Designing a minibinder against ribosomal protein uS15

The starting design was a helical minibinder of 68 residues, and it had no reliably predicted position on its target, the small ribosomal subunit protein uS15 from Bartonella quintana. Nothing here was measured experimentally: structures and binding effects alike were computed.

Target sequence: MSITAERKQALVAEYANKAGDTGSPEVQIAVLSERISNLTNHFKFHKKDNHSRRGLLKMVSQRRRLLDYLKEIDQNRYHTLIKKLGLRR

Starting binder: GEEEKRAEALKKLIEKMIDELEKSGGFDPTTIEDVRALADQIDYTDEEDIKILIEFLLQMGKKVKEQQ

A model of the two together, with the target as the first chain:
Amino acid sequence: MSITAERKQALVAEYANKAGDTGSPEVQIAVLSERISNLTNHFKFHKKDNHSRRGLLKMVSQRRRLLDYLKEIDQNRYHTLIKKLGLRR
Amino acid sequence: GEEEKRAEALKKLIEKMIDELEKSGGFDPTTIEDVRALADQIDYTDEEDIKILIEFLLQMGKKVKEQQ
């Protein structure tokens, strides 16, 4: 399940490095993290939904690729983002 | 069945591999959490799910080599 337009706007506002930056790694990772959380909760009640399961797996893989990219180009931004998302600090 | 026994054995092997990776200390804790989440959601009787997990694990191994 996707997120609402209002929720996406809030995530963009919180994670954008500056106004209008809707495509940064931080914004993309934040949106994926919300979608992953929503779909993970879905699976607690619908474990036999193979289509949604594969979607979840692909989103986790995509988020990891973006996180690895961000860490490679800017470790400070990476660590700041991890703290904001609560992904471990 | 035999398929379910094989799937359970594979799941245990994967969990052991993840434990070893975490113990190694060469991976960001968020990476370990991601692979544990994947492993928990995998249908171990479904080859396509397993393929996705293996690709993730291979990418993790590649990052360890690059850091050394």

Each mutant of the binder was compared with the baseline, the best design up to that point.

Mutant 1 combined P29→W, E33→Y and Q41→D in helix 2 with I42→L in the following loop. The predicted effect was neutral. Neither design docked convincingly, so there were no trustworthy contacts to compare.

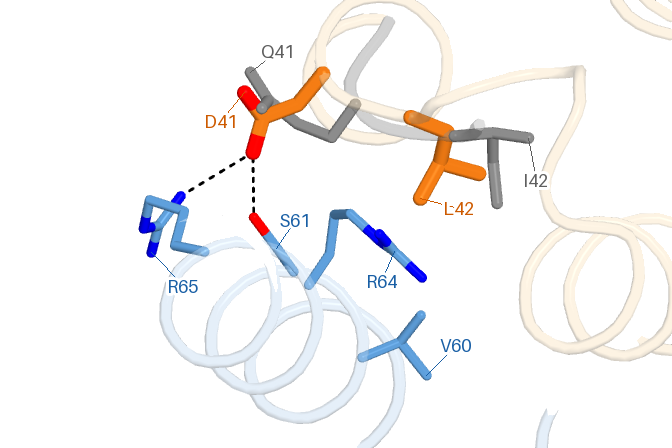
Q41→D and I42→L near target V60, S61, R64 and R65, with the old binder overlaid on the new pose, old side chains gray, new ones orange and target residues blue. These views use one predicted model apiece and draw its polar contacts as dashes; only those that persist from model to model count as bonds in the text.

Mutant 2 carried T30→Q and L38→I in helix 2, with I52→K and F56→Y in helix 3. The prediction stayed just as poor, and the binder's placement remained uncertain.

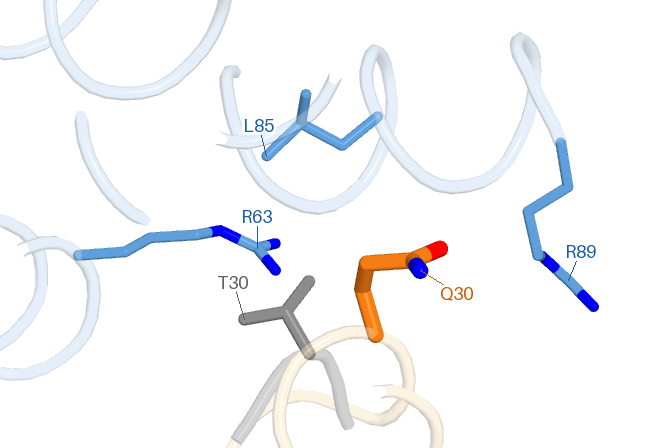
T30→Q near target R63, L85 and R89, with the binders overlaid.

In mutant 3, D28→A, Q41→L and D49→W made no predicted difference. Three more hydrophobic side chains were not enough to settle the binder on a site.

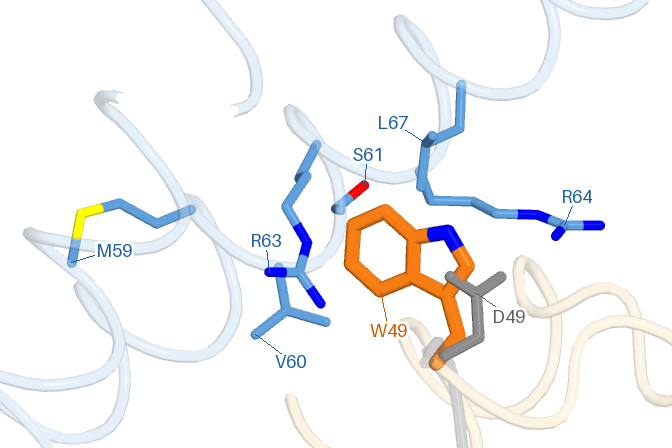
D49→W near target V60, R63 and R64, with the binders overlaid.

Mutant 4 introduced D28→H, T30→F and I52→V, again with a neutral predicted effect. No dependable pose emerged, and the starting design remained the baseline.

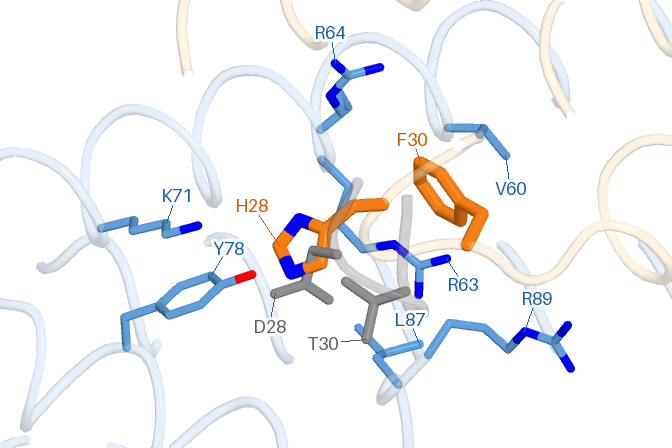
T30→F and D28→H near target R64, Y78 and L87.

Mutant 5 brought Q41→L, I42→T and Q59→K. The predicted effect was strongly positive, and this became the baseline. The binder now had a defined pose, with L41, at the end of helix 2, resting against target F43, L56 and L57. Leucine plausibly suited that nonpolar patch better than glutamine, although it had not rescued mutant 3. T42 only grazed target L57, and K59 sat near the similarly charged target R65, so their contributions were unclear.

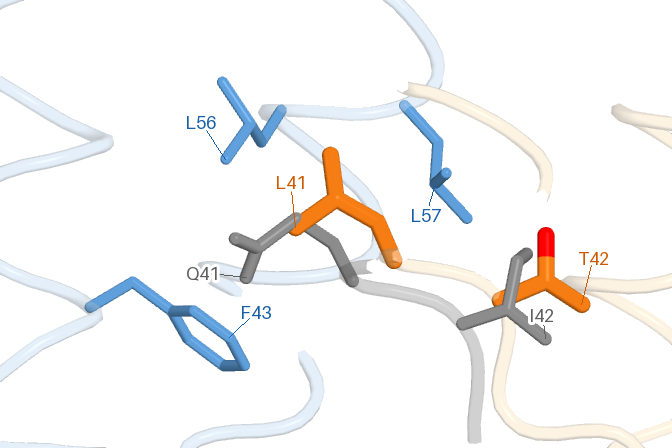
Q41→L and I42→T beside target F43, L56 and L57.

For mutant 6, with T30→E, L38→Y and L41→S, the predicted effect was roughly neutral, and the baseline stood. The binder adopted a different pose. Position 30 exchanged hydrogen bonds to target R64 and Y78 for contacts including a salt bridge to R89. S41 hydrogen-bonded to target R53, while Y38 lay against R53, L56 and L57, perhaps replacing some of the packing L41 had supplied.

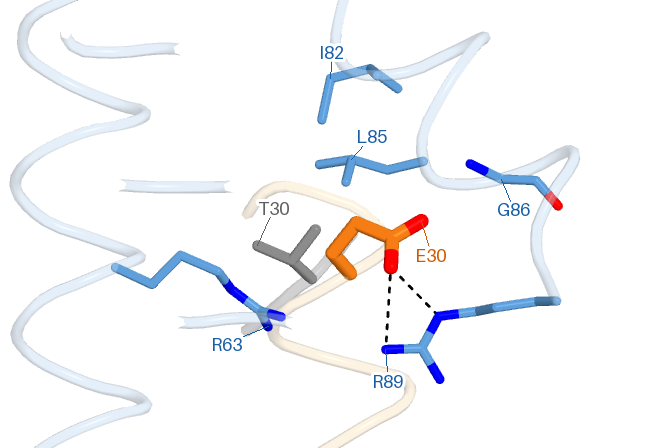
T30→E near target R63, L85, G86 and R89, with the binders overlaid.

Mutant 7 contained T31→G, T45→K and D49→Q, and its predicted effect was strongly negative. G31 lost threonine's hydrogen bond to target R64, and glycine may have loosened helix 2. Q49 traded salt bridges to target R53 and R54 for a hydrogen bond to N50. Position 45 made no lasting contact either way. Elsewhere, binder D34 lost its bridge to target R63, so no single cause stood out.

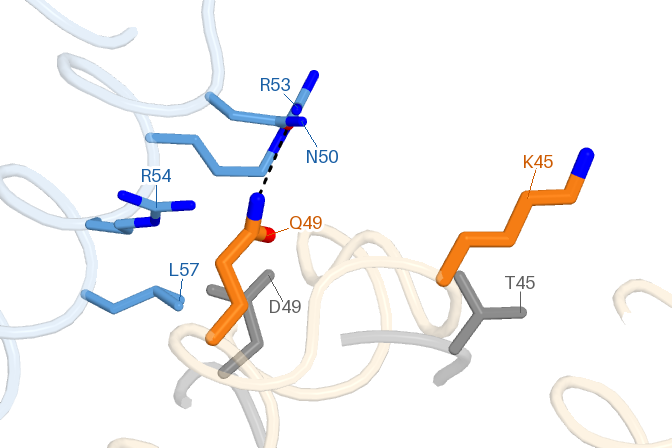
D49→Q and T45→K with target N50, R53, R54 and L57.

Mutant 8 joined T31→A, E33→G, L38→M and D49→Q. Here the predicted effect was negative. The hydrogen bond at position 31 and the salt bridges at 49 disappeared again, while M38 kept leucine's contacts with target L57 and V60. E33 had had little contact to lose, but a glycine there may have destabilized the helix.

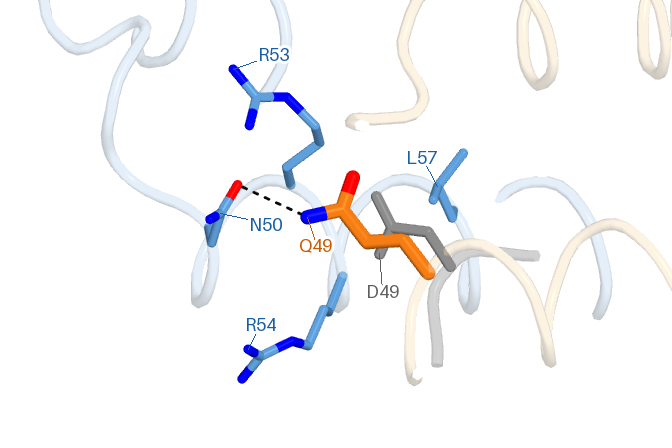
D49→Q beside target N50, R53, R54 and L57.

With P29→D, T30→S and L38→M, mutant 9 had a positive predicted effect, and all three mutations were carried forward. S30 preserved the hydrogen bonds to target R64 and touched I82 in place of Y78 and R88. The flexible M38 reached target S61 as well as L57 and V60. D29 made no persistent contact, though aspartate often stabilizes the start of a helix. Any of the three could have helped.

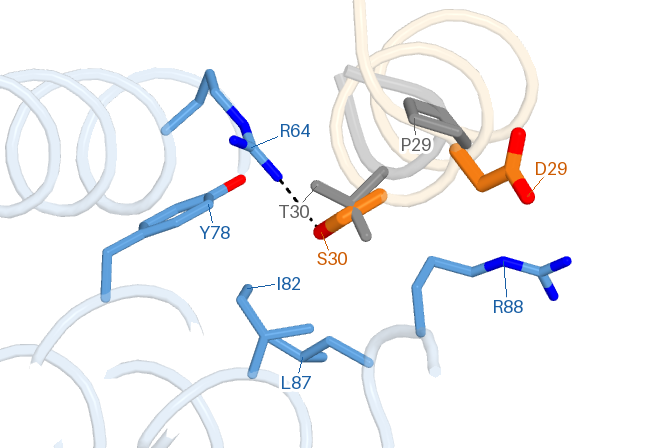
T30→S and P29→D near target R64, Y78, I82 and R88.

Mutant 10 combined T31→A, L41→F and D49→Q. The predicted effect was sharply negative. The old residues had engaged target R64, the F43 patch and the R53–R54 pair. The mutant could not be placed reliably, leaving no new contacts to explain the drop.

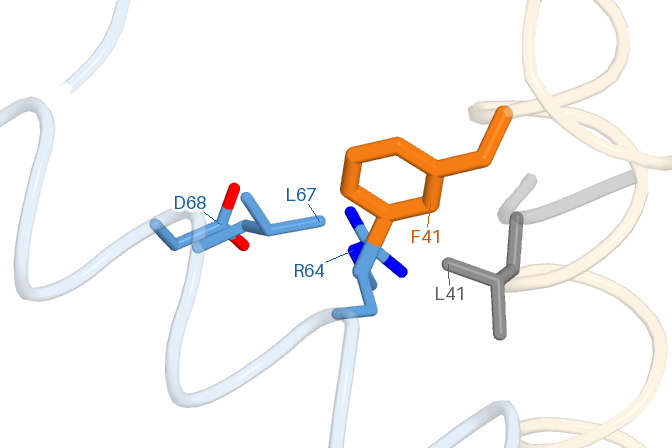
L41→F near target R64, L67 and D68, with the binders overlaid.

Mutant 11 carried G1→S, T31→A, A37→F and K65→I. Its predicted effect was positive, making it the baseline. Where A37 had made no stable contact, F37 extended from helix 2 onto target L56 and V60. That added hydrophobic packing probably outweighed the hydrogen bond to target R64 lost at position 31, though it was not tested alone. Positions 1 and 65 stayed off the interface.

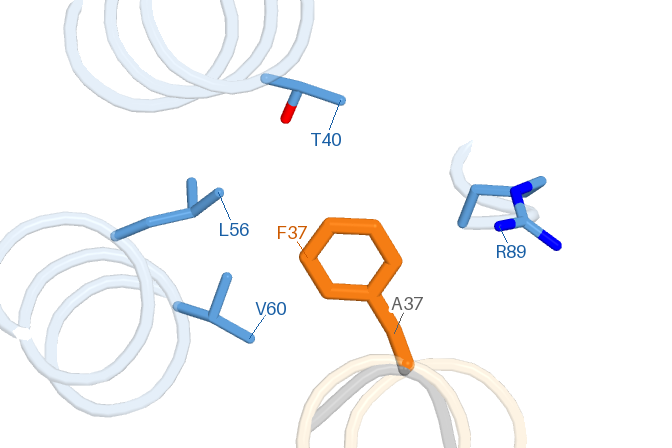
A37→F near target T40, L56 and V60.

In mutant 12, K16→R, S30→T and K59→G left the prediction about level. T30 added a hydrogen bond to target Y78 and packing against L87 and R88, while G59 removed a positive charge near target R65. Position 16 stayed out of contact. These apparent gains brought no clear benefit, and the mutations were not kept.

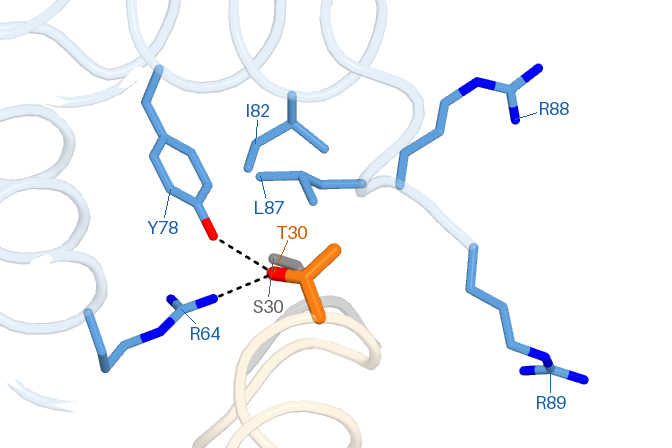
S30→T among target R64, Y78, I82, L87 and R88.

Mutant 13 introduced G26→V, L41→F and D49→V, for an essentially neutral predicted effect. F41 lay against target T40, F43 and L56, so the patch could accommodate a ring. V49 touched target R53 and R54 without the salt bridges, and V26 remained off the interface. A new bridge from binder E33 to target R89 may have compensated. The baseline was unchanged.

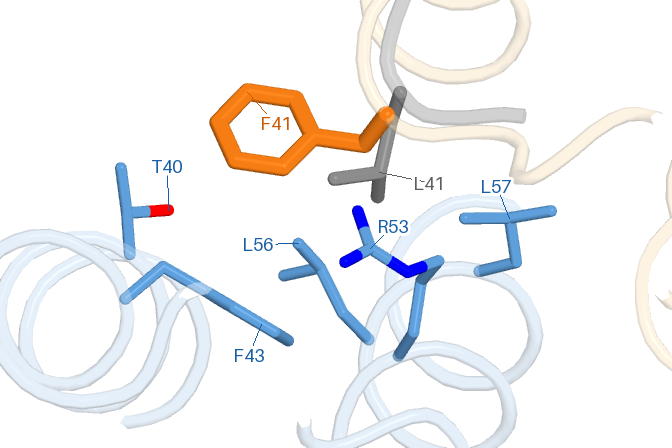
L41→F beside target T40, F43, R53 and L56.

Mutant 14 brought A31→E, E33→A and D49→M. The predicted effect was close to neutral, and the baseline held. E31 formed a salt bridge with target K71 but also approached the acidic D68. A33 still touched target R88. M49 replaced charge pairing with packing along target N50, R53, R54 and L57, suggesting that gains and losses balanced.

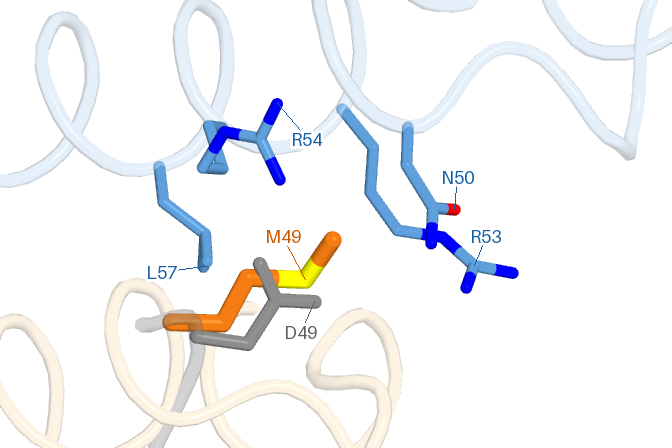
D49→M beside target N50, R53, R54 and L57.

For mutant 15, D34→S, L41→V and D49→Q produced little predicted change and were not retained. S34 made a hydrogen bond to target R64 where aspartate had bridged R63 and R64. The smaller V41 still touched target L56, and Q49 again gave up its bridges. New contacts, including binder D29 pairing with target R89, may have offset the losses. Glutamine at 49 was evidently tolerable in some combinations.

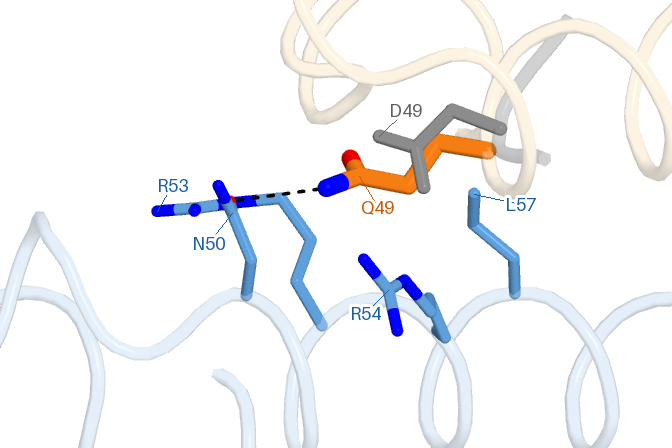
D49→Q with target N50, R53, R54 and L57.

Mutant 16 contained L41→E, E48→W and I52→D, and the predicted effect was negative. E41 only skimmed the patch leucine had covered, and W48 scarcely reached target R54, against which glutamate had packed. D52 gained a salt bridge to target K58 but lost isoleucine's packing on R54, L57 and K58. Putting charges at two hydrophobic contacts was the likely cost.

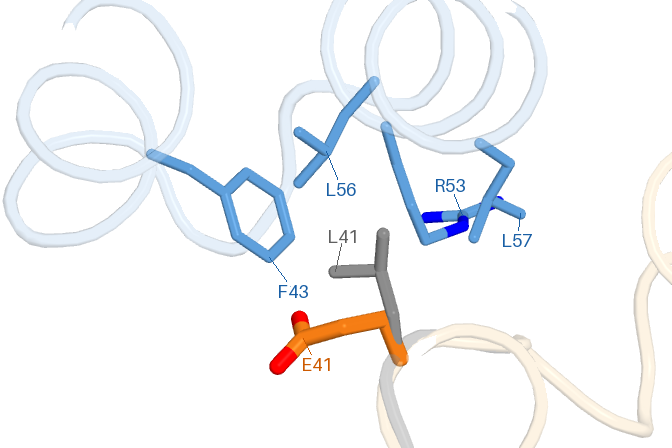
L41→E near target F43, R53, L56 and L57.

Mutant 17 joined D28→Q, D34→Y, F37→R and M38→T, with a strongly negative predicted effect. D28 had hydrogen-bonded to target Y78, D34 had paired with target R63 and R64, and F37 and M38 had covered target L56, L57 and V60. With all four replaced, no credible pose remained, perhaps because too much of the interface changed at once.

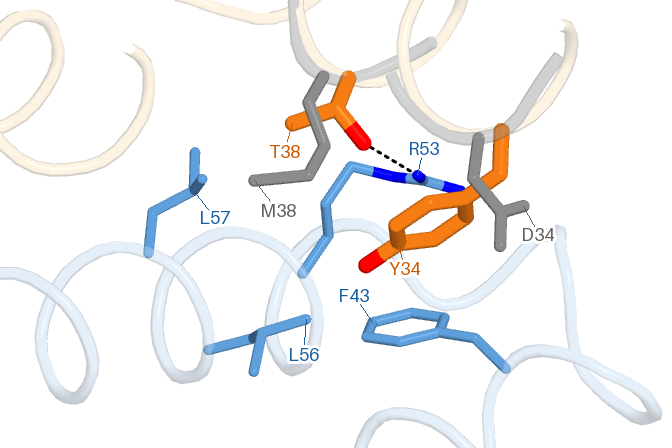
D34→Y and M38→T near target F43, R53, L56 and L57, with the binders overlaid.

The best design overall was mutant 11, which accumulated the mutations of mutants 5, 9 and 11. It was predicted to be far better than the start, with a confidently modelled interface.

Final binder: SEEEKRAEALKKLIEKMIDELEKSGGFDDSAIEDVRFMADLTDYTDEEDIKILIEFLLKMGKKVIEQQ

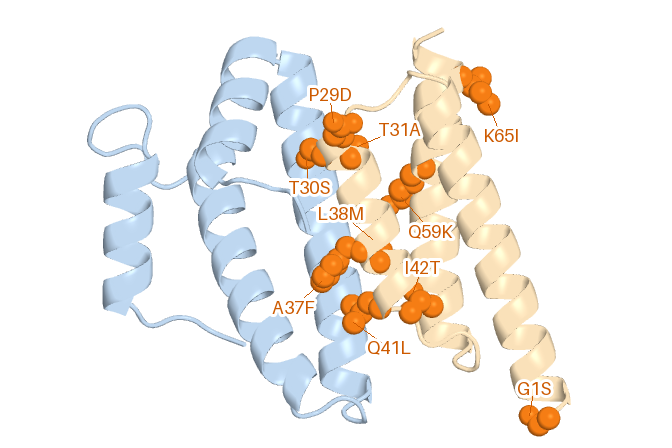
The final complex, with the target pale blue, the binder pale orange and side chains that differ from the start as orange spheres.

What did this target want from a binder? The predictions favored a hydrophobic center, with binder F37, M38 and L41 covering target F43, L56, L57 and V60, and binder I52 and F56 packing alongside from helix 3. Around it, they favored acidic side chains facing arginines: binder D34 at target R63 and R64, and binder D46 and D49 at target R53 and R54, although some combinations tolerated losing the charge at 34 or 49. At the edge, a small hydroxyl side chain at position 30 hydrogen-bonded to target R64, while binder D28 met target Y78 and binder K63 paired with target D68.

The predictions disfavored combinations that put charges at binder positions 37, 41 or 52, or glycine within helix 2. Because every mutant carried several mutations, these preferences were inferences, best supported for groups of residues acting together.